Side-chain swaps in a nanobody designed against ribonuclease VapC

Target, ribonuclease VapC from Actinomycetes: MTYLLDTNVLSETRKRNADPGVREWMSGTPLTAVHLSALTIGEVGRGITKVRTRGDGRQADVFAEWLDNVVETYADRIAPVTVDVARAWADQDLATRGSAVDQLIAATAKVHGWTVITRNTKDFEHTGVAVINPFTG

Starting nanobody, numbered sequentially rather than by an antibody scheme: DVQLVESGGGLVQPGGSLRLSCAASESIFSGNVMAWYRQGPGEQRELVAVITSRGITLYADSVKGRFTISRDNAKNMVYLLMSNLRPEDTAVYYCNRWDPSPWGQGTQVTVSS

Backbone model:
């Protein structure tokens, strides 16, 4: 089985008191089966920009190096937004909830036949993709 | 096949100090943000401190001002100098990269009269 993490799951792995279910799922899952969207890299990077803009350059630098480590770790398992993904997004049911980024993550999973790992399963309703919520809390 | 070895724990009185050491394999250590975690009795493992490859540090609020994380990039070593120790610091301490690989055995720190 092949998986696509949403942004919240990836960010949870960085937290001081990460959810035990997320921690266990990540520990028990082969890294080679786990993918990220390029959009998730962008969303995390935007969060780092917000931290830096608020004047917390020290924290922003630490998170930036962490993100660099993530990009290096995932390498070729970071999926781009292709024309096929954009077309799959255009075909989604208009009742689909979530942000445009969430919708594009679902479209990415649809194109590849991947399962989305997310806390917010309602945001992926009506997308037609398989979803797993690893959170226990 | 041993990738992480924590050491330096022990029994110490409140107000005391300890220095923990972590030997990491090159693949875990090089270029990565390194961290110390701890797990107290009946608690979940929590992040204590992180240090970037360039030496930039962040600390949990509960240990800020008392603990110092450092690294020796030439030796693939991470250290945690713990000062003014309190009973609530009692835990098994683990090092790892901040995007964790498999855990080592940890080192026990017990702060008790």
């Amino acid at each position: 089985m092949t998986y696509l993490l949403d942004t919240n799951v990836l960010s949870e792995t960085r937290k001081r008191n990460a959810d035990p279910g997320v921690r266990e799922w990540m520990s028990g899952t082969p890294l080679t089966a786990v993918h990220l969207s390029a959009l998730t890299i962008g969303e995390v990077g935007r969060g780092i920009t917000k931290v830096r803009t608020r004047g917390d350059g020290r924290q922003a630098d630490v998170f930036a190096e962490w993100l660099d480590n993530v990009v290096e770790t995932y390498a070729d398992r970071i999926a781009p937004v292709t024309v096929d993904v954009a077309r799959a997004w255009a075909d989604q049911d208009l009742a689909t909830r979530g942000s445009a980024v969430d919708q594009l993550i679902a479209a990415t999973a649809k194109v590849h036949g991947w399962t989305v790992i997310t806390r917010n399963t309602k945001d992926f309703e009506h997308t037609g993709v398989a979803v797993i919520n690893p959170f226990t809390g | 096949d041993v990738q992480l070895v924590e050491s330096g724990g022990g029994l110490v009185q409140p107000g005391g100090s300890l220095r923990l050491s972590c030997a990491a394999s090159e693949s875990i250590f090089s270029g990565n943000v390194m961290a110390w975690y701890r797990q107290g009795p009946g608690e979940q493992r929590e992040l204590v401190a992180v240090i970037t490859s360039r030496g930039i540090t962040l600390y949990a609020d509960s240990v800020k001002g008392r603990f110092t994380i450092s690294r020796d990039n030439a030796k693939n070593m991470v250290y945690l100098l713990m000062s003014n120790l309190r009973p609530e610091d009692t835990a098994v301490y683990y090092c790892n990269r901040w995007d964790p690989s498999p855990w080592g055995q940890g080192t026990q720190v017990t702060v008790s009269s």

All structures and effects on binding described here were computed, and none was measured.

Trial 1. The binder received N32G in CDR1 and L58T in CDR2. Asn32 had rested against target Asn69, and Leu58 against target Gln59 and Val62. Here the swaps sharply lowered predicted binding, and both were dropped. The model could not place the variant reliably. Removing one side chain and making the other smaller and more polar may have cost too much packing, though their effects were not separated.

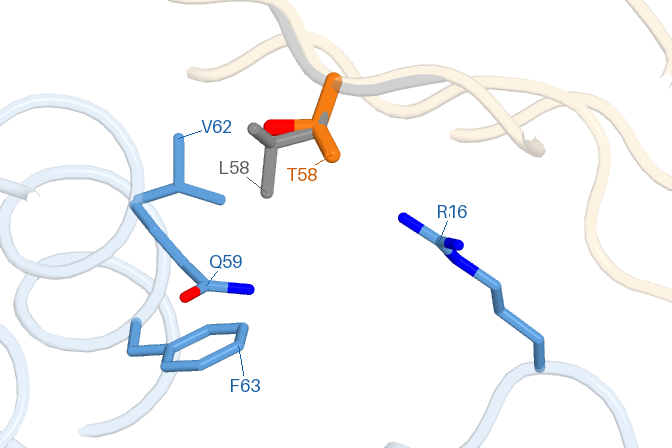
L58T laid onto the earlier design's pose near target Arg16, Gln59, Val62 and Phe63, with the old side chain gray, the new one orange and target residues blue. The close-ups each come from a single predicted structure, whose polar contacts are dashed; a bond that most other predictions lack is treated as absent in the text.

Trial 2. L58Y was paired with W98M in CDR3. Leu58 had contacted target Gln59 and Val62, while Trp98 had lain against target Arg14, Val62, Phe63 and Trp66 and hydrogen-bonded to the Arg14 backbone. Predicted affinity worsened greatly, and the starting design was retained. No dependable complex emerged. Methionine has neither the broad ring nor the NH donor of tryptophan, a plausible loss in this largely hydrophobic patch, but Tyr58 may also have fitted poorly.

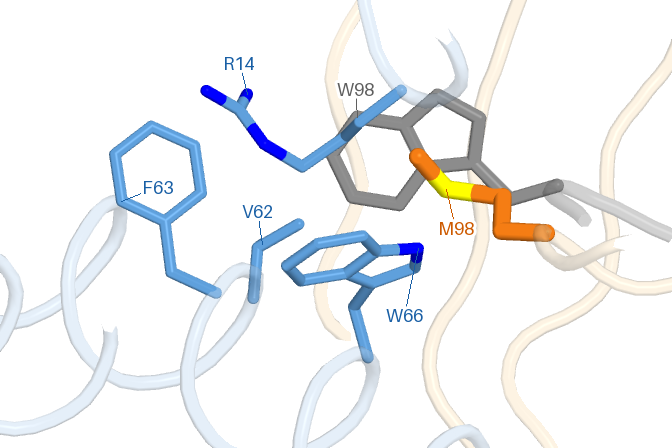
W98M with target Arg14, Val62, Phe63 and Trp66.

Trial 3. N32H alone replaced the binder asparagine that lay against target Asn69. The mutant was expected to bind more avidly than the starting design and became the best design so far. His32 touched the same target residue. Its flat, polar ring may have covered Asn69 better, although the contacts showed no clear reason for the gain.

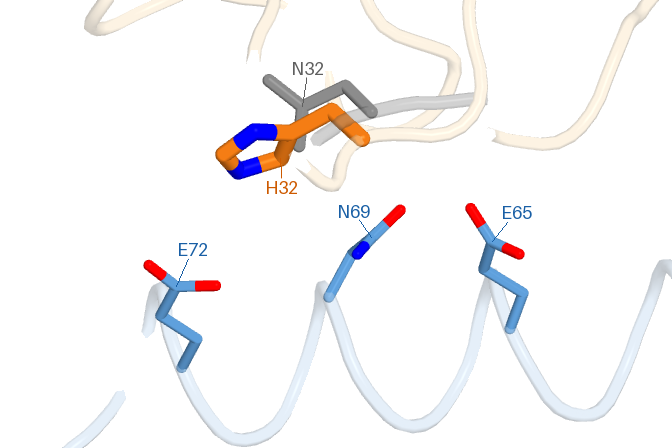
N32H with target Glu65, Asn69 and Glu72.

Trial 4. G31S in CDR1 was combined with D99K in CDR3. The Gly31 backbone had hydrogen-bonded to target Asn69, and Asp99 had both packed against and hydrogen-bonded to target Thr73. Here computed binding fell steeply, and neither swap was kept. The variant had no trustworthy pose. A long, positively charged lysine may have suited the surface around Thr73 poorly, but a contribution from Ser31 could not be excluded.

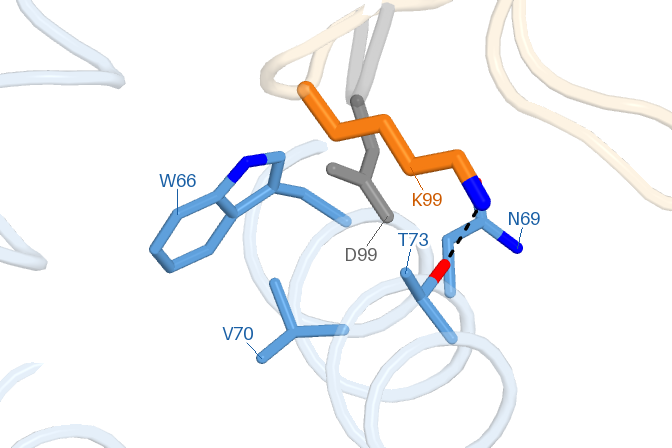
D99K with target Trp66, Asn69, Val70 and Thr73.

Trial 5. The swaps were V33L in CDR1 and T57E in CDR2. Val33 had touched target Glu65 and made a backbone hydrogen bond to Asn69, while Thr57 had bonded to target Arg58 through both backbone and side chain. Modelled affinity was roughly maintained, and the N32H design stayed in place. Leu33 kept the valine's contacts and also reached target Trp66. Glu57 kept only the backbone bond, forming no salt bridge with Arg58. Either both swaps mattered little or their effects cancelled.

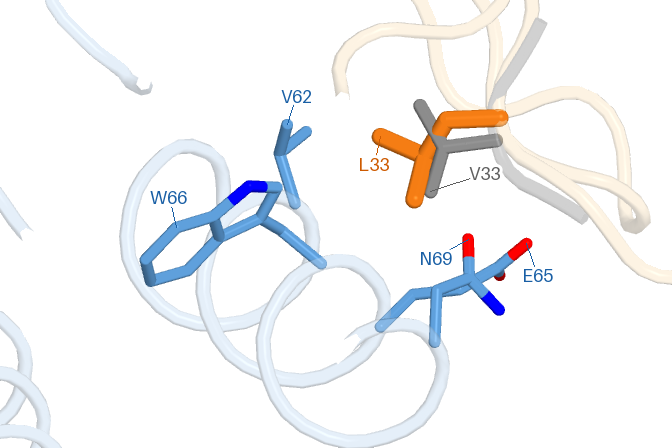
V33L with target Val62, Glu65, Trp66 and Asn69.

Trial 6. T57Y was made together with S101Y in CDR3. Thr57 had hydrogen-bonded to target Arg58, and Ser101 had made no lasting contact. The double mutant was predicted to bind more avidly than the best design so far, and both swaps were carried forward. Tyr57 preserved the backbone bond and packed against Arg58, as aromatic rings often do with arginine. Tyr101 stayed clear of the target, but its binder neighbor Pro100 now met target Met26. The gain could have come from either loop.

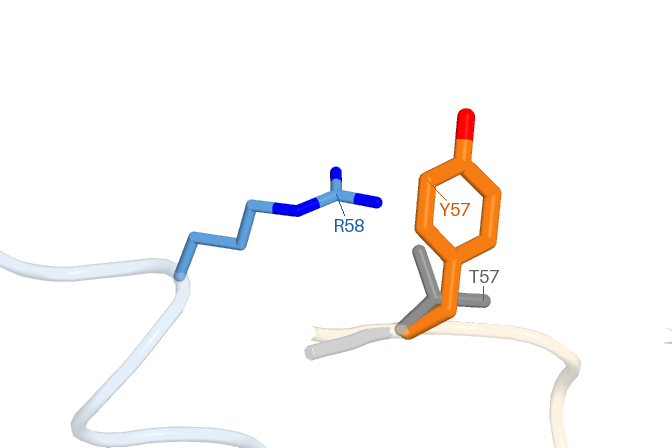
T57Y with target Arg58.

Trial 7. G31D was introduced along with Y57T, a return to the original threonine. The Gly31 backbone had bonded to target Asn69, and Tyr57 had packed against target Arg58 while bonding to it through the backbone. Here predicted binding dropped sharply, and the variant was discarded. Its placement on the target was uncertain. Earlier designs had tolerated Thr57, which cast suspicion on Asp31, perhaps for bringing negative charge toward the helix bearing target Glu65 and Glu72. That swap was not tested alone.

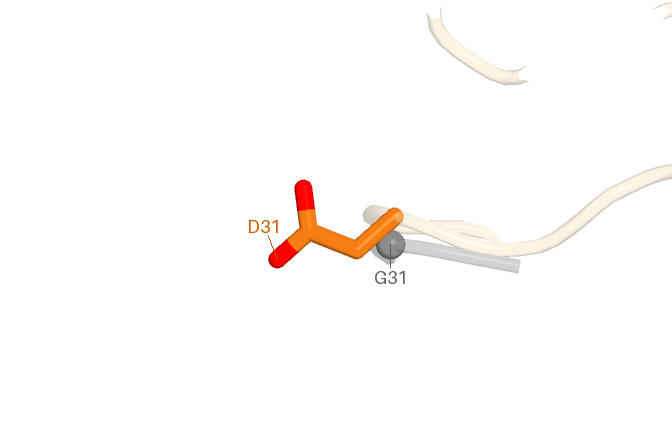
G31D, with no target residue close enough to be drawn.

Trial 8. D99I replaced the CDR3 aspartate that had hydrogen-bonded to target Thr73. Computed affinity improved, and the swap joined N32H, T57Y and S101Y in the best design so far. Ile99 packed against target Asn69 and Val70, while binder Pro100 lost its contact with target Met26. A branched hydrophobic side chain probably suited the surface around Val70 better than a carboxylate, which is costly to strip of water.

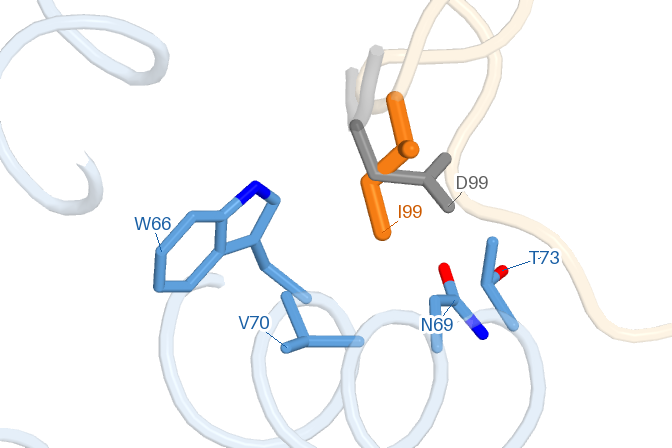
D99I with target Trp66, Asn69, Val70 and Thr73.

Trial 9. Adjacent CDR1 residues were changed by H32Y and V33N. His32 had lain against target Asn69, and Val33 had touched target Glu65 and bonded to Asn69 through its backbone. The mutant was expected to bind far less avidly than the best design so far and was set aside. No reliable binding arrangement was found. Tyrosine may have been too large against the target helix, or asparagine too polar for a position where valine and leucine had served.

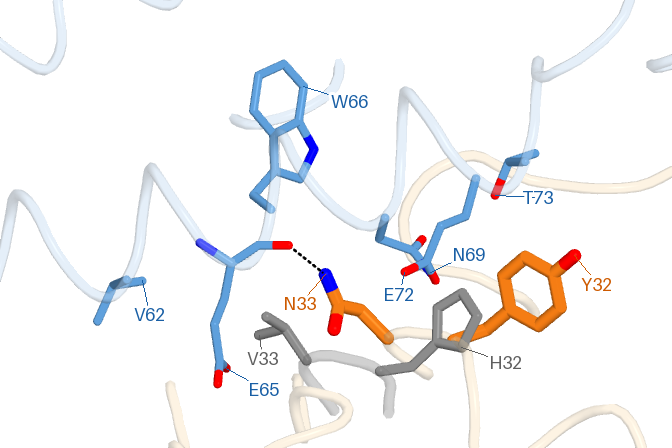
V33N and H32Y with target Val62, Glu65, Trp66, Asn69, Glu72 and Thr73.

Trial 10. H32P alone replaced the binder histidine that contacted target Asn69. Here the swap greatly reduced modelled binding, so His32 was retained. Pro32 lay against target Glu65 instead, and binder Arg54 and Arg97 formed salt bridges with target Asp61 and Glu72, respectively. However, the backbone bonds from Gly31 to target Asn69 and from Tyr57 to target Arg58 disappeared, as did the contact of Leu58 with target Gln59. Proline's rigid backbone probably reshaped CDR1 and shifted the binder, at a cost the new salt bridges did not repay.

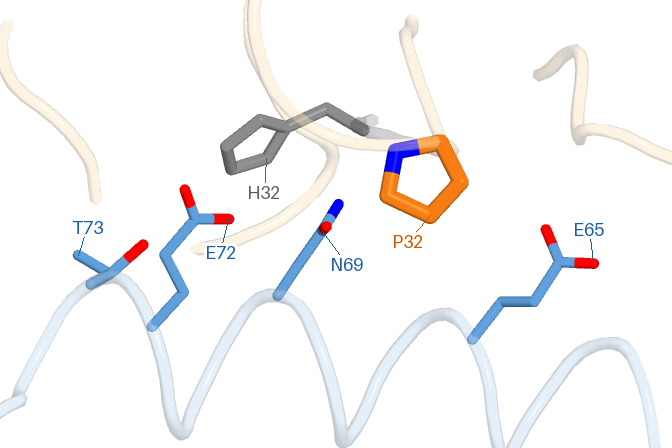
H32P with target Glu65, Asn69, Glu72 and Thr73.

Trial 11. G31Q was paired with I99T. The Gly31 backbone had bonded to target Asn69, and Ile99 had covered target Asn69 and Val70. Predicted affinity worsened markedly, and both swaps were rejected. Gln31 made no persistent contact, and Thr99 touched only Asn69. Binder His32, Arg97 and Trp98 gained hydrogen bonds to target Glu72, Asn69 and Trp66, respectively. Meanwhile, framework Leu47 lost its backbone bond with target Arg16, and binder Ile56 and Leu58 came away from target Asp61 and Gln59. Such scattered changes suggested a shifted pose, which either swap could have caused.

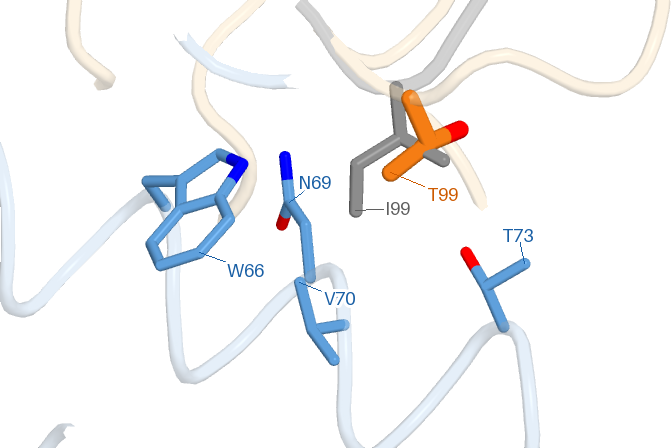
I99T with target Trp66, Asn69, Val70 and Thr73.

Trial 12. G31L was combined with T52Y in CDR2. Gly31 had made its backbone bond to target Asn69, and Thr52 had sat against target Val62 and Glu65. The mutant was predicted to bind much less avidly than the best design so far and was not kept. The model settled on no convincing pose. Thr52 lay close against the target helix, where a tyrosine ring may have lacked room, although Leu31 could also have disturbed CDR1.

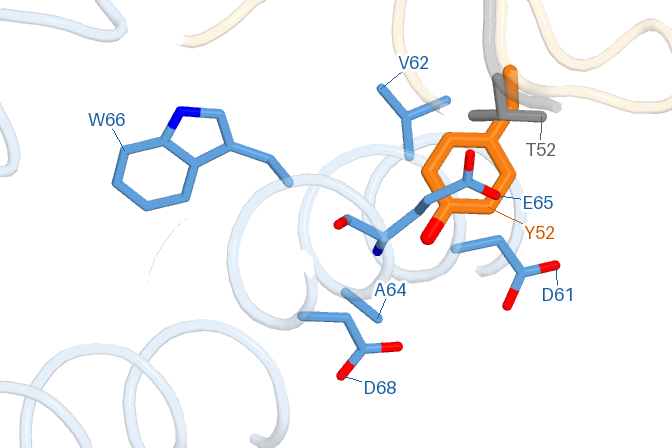
T52Y laid onto the earlier design's pose near target Asp61, Val62, Ala64, Glu65, Trp66 and Asp68.

Trial 13. V50R changed a CDR2 valine that had only grazed target Val62. Here computed binding fell a long way, and Val50 stayed. The variant could not be positioned with confidence. Arginine probably forced bulk and charge into a confined space facing the hydrophobic target residues Val62 and Phe63. A residue with little contact of its own was therefore not necessarily free to change.

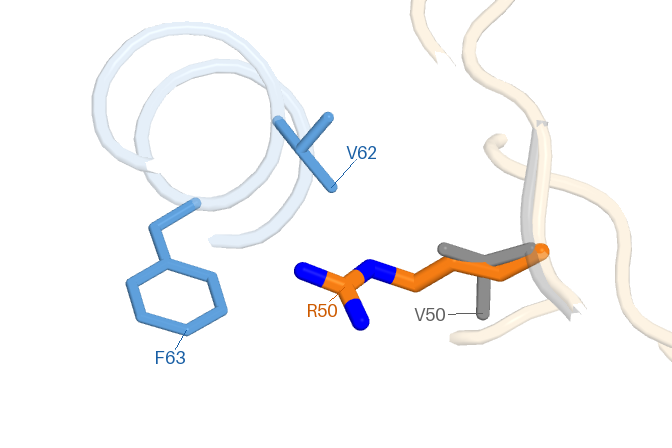
V50R laid onto the earlier design's pose near target Val62 and Phe63.

Trial 14. G31N alone replaced the binder glycine whose backbone bonded to target Asn69. Modelled affinity was about the same, and the best design so far kept Gly31. Asn31 preserved the bond and added no contact. Asparagine readily adopts backbone angles otherwise typical of glycine, which may explain why the loop accepted it.

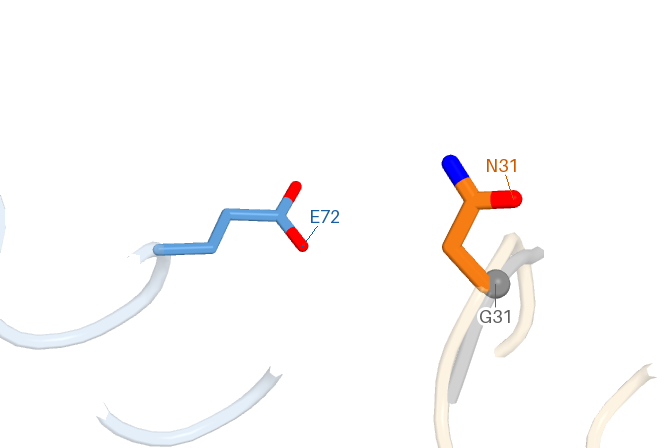
G31N with target Glu72.

Trial 15. V33Y and V50W put aromatic rings in place of binder valines. Val33 had touched target Glu65 and made a backbone bond to Asn69, while Val50 had just brushed target Val62. The mutant was expected to bind far less avidly than the best design so far, and neither swap was adopted. No credible complex was obtained. One or both rings probably crowded the target helix. For position 50, this agreed with the arginine result in suggesting limited space.

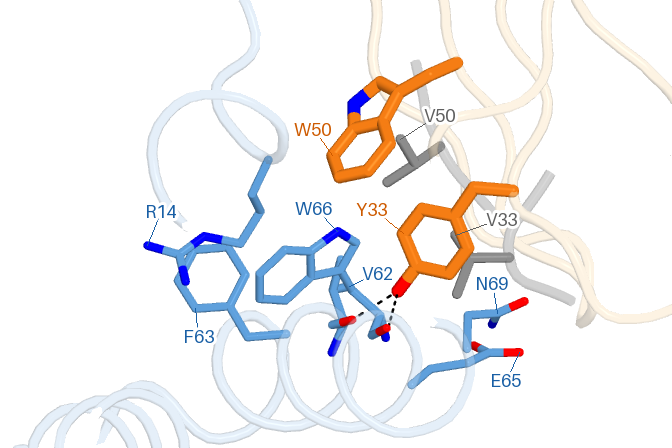
V33Y and V50W with target Arg14, Val62, Phe63, Glu65, Trp66 and Asn69.

Trial 16. R54G in CDR2 was made with I99A. In the best design so far, Arg54 had formed a salt bridge with target Glu65, and Ile99 had packed against target Asn69 and Val70. Here predicted binding declined heavily, and the variant was dropped. Gly54 scarcely reached Glu65, and Ala99 held no stable contact. A charge pair and hydrophobic packing were lost together, so the share of each was unknown.

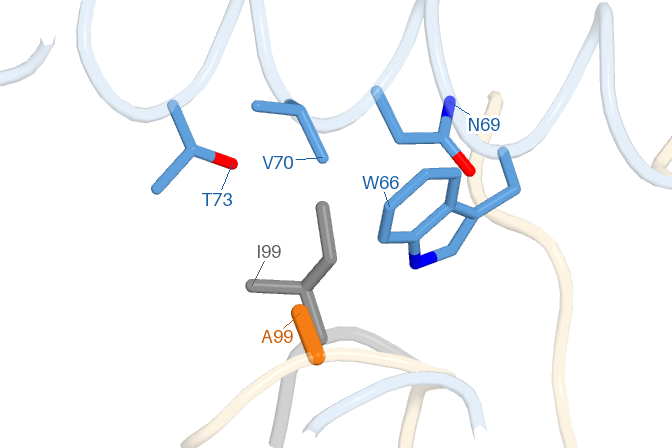
I99A with target Trp66, Asn69, Val70 and Thr73.

Trial 17. Y57G removed the side chain of a binder residue whose steady contact was by then just its backbone bond to target Arg58. Computed affinity was essentially maintained, and Tyr57 remained in the best design so far. Gly57 kept that bond, although neighboring Ile56 lost contact with target Asp61. In this background, position 57 appeared to act mainly through its backbone, with little help from the ring.

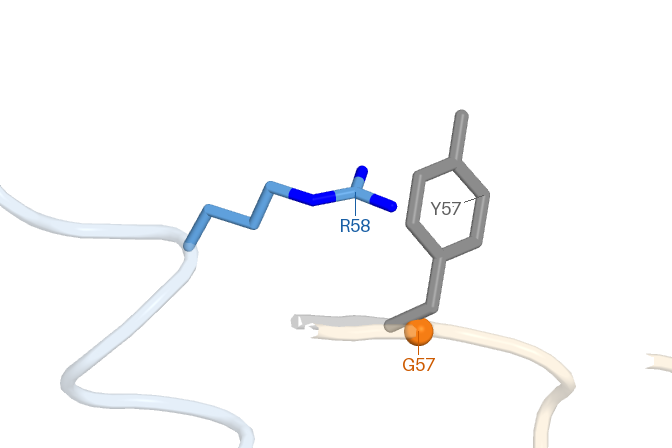
Y57G with target Arg58.

Trial 18. G31N was paired with Y59I in CDR2. The Gly31 backbone had bonded to target Asn69, and Tyr59 had made only glancing contact with target Arg16. The mutant was predicted to bind more avidly than the best design so far, and both swaps were kept. Asn31 maintained the backbone bond, while Ile59 had no consistent contact with the target. Since G31N alone had been neutral, the gain probably came from Y59I or from the combination. The contacts did not explain it.

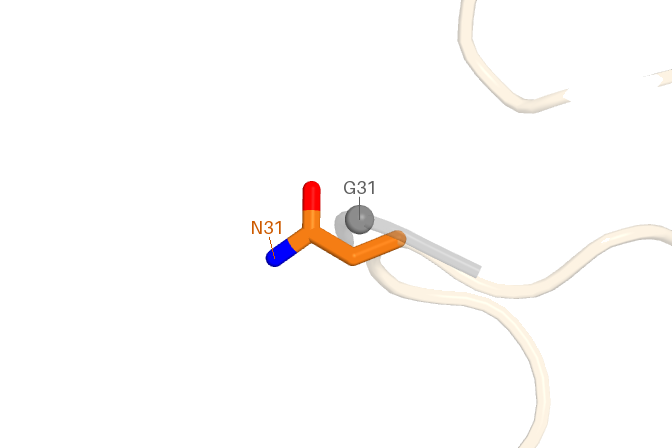
G31N, with no target residue near enough to be shown.

The best design overall came from trial 18 and carried G31N, N32H, Y57 in place of Thr57, Y59I, D99I and S101Y. It had a confidently modelled interface and was predicted to bind far better than the starting nanobody.

Final sequence: DVQLVESGGGLVQPGGSLRLSCAASESIFSNHVMAWYRQGPGEQRELVAVITSRGIYLIADSVKGRFTISRDNAKNMVYLLMSNLRPEDTAVYYCNRWIPYPWGQGTQVTVSS

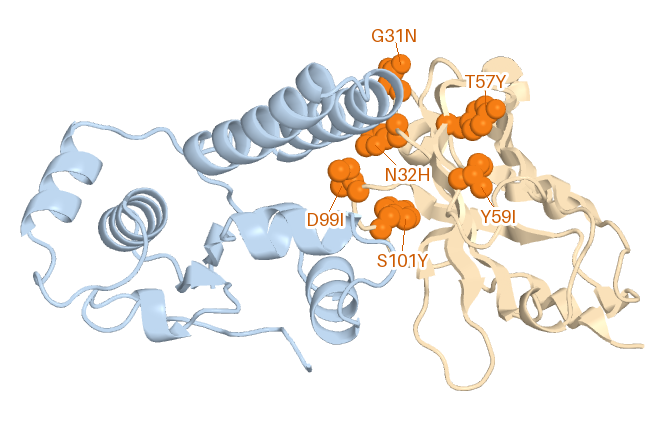
The whole final complex, with the target pale blue, the binder pale orange and side chains that differ from the start shown as orange spheres.

The predictions favored a binder that fitted closely along the target helix running from Arg58 to Thr73. Binder Trp98 covered the patch formed by target Arg14, Val62, Phe63 and Trp66, a site that appeared to suit a large aromatic donor, although Trp98 was never changed alone. Position 99 favored a branched hydrophobic residue, with isoleucine lying against target Asn69, Val70 and Thr73. Histidine was preferred at position 32, against target Asn69. Compact side chains at 33, 50 and 52 and aliphatic ones at 56 and 58 completed the fit around target Val62 and Glu65. At the margin, binder Gln44 met target Pro20, and Pro100 met target Thr13 and Met26.

The favored designs also preserved hydrogen bonds from the binder backbone: positions 31 and 33 to target Asn69, 53 to Glu65, 57 to Arg58 and 47 to Arg16. Position 31 accepted glycine or asparagine, whereas position 57 tolerated very different side chains. The clearest things to avoid were proline at 32 and arginine at 50. Paired swaps argued more tentatively against aromatic bulk at 33, 50 and 52, against lysine, threonine or alanine at 99, and against serine, aspartate, glutamine or leucine at 31. New salt bridges or hydrogen bonds did not rescue predicted binding when the established backbone bonds and packing were disturbed.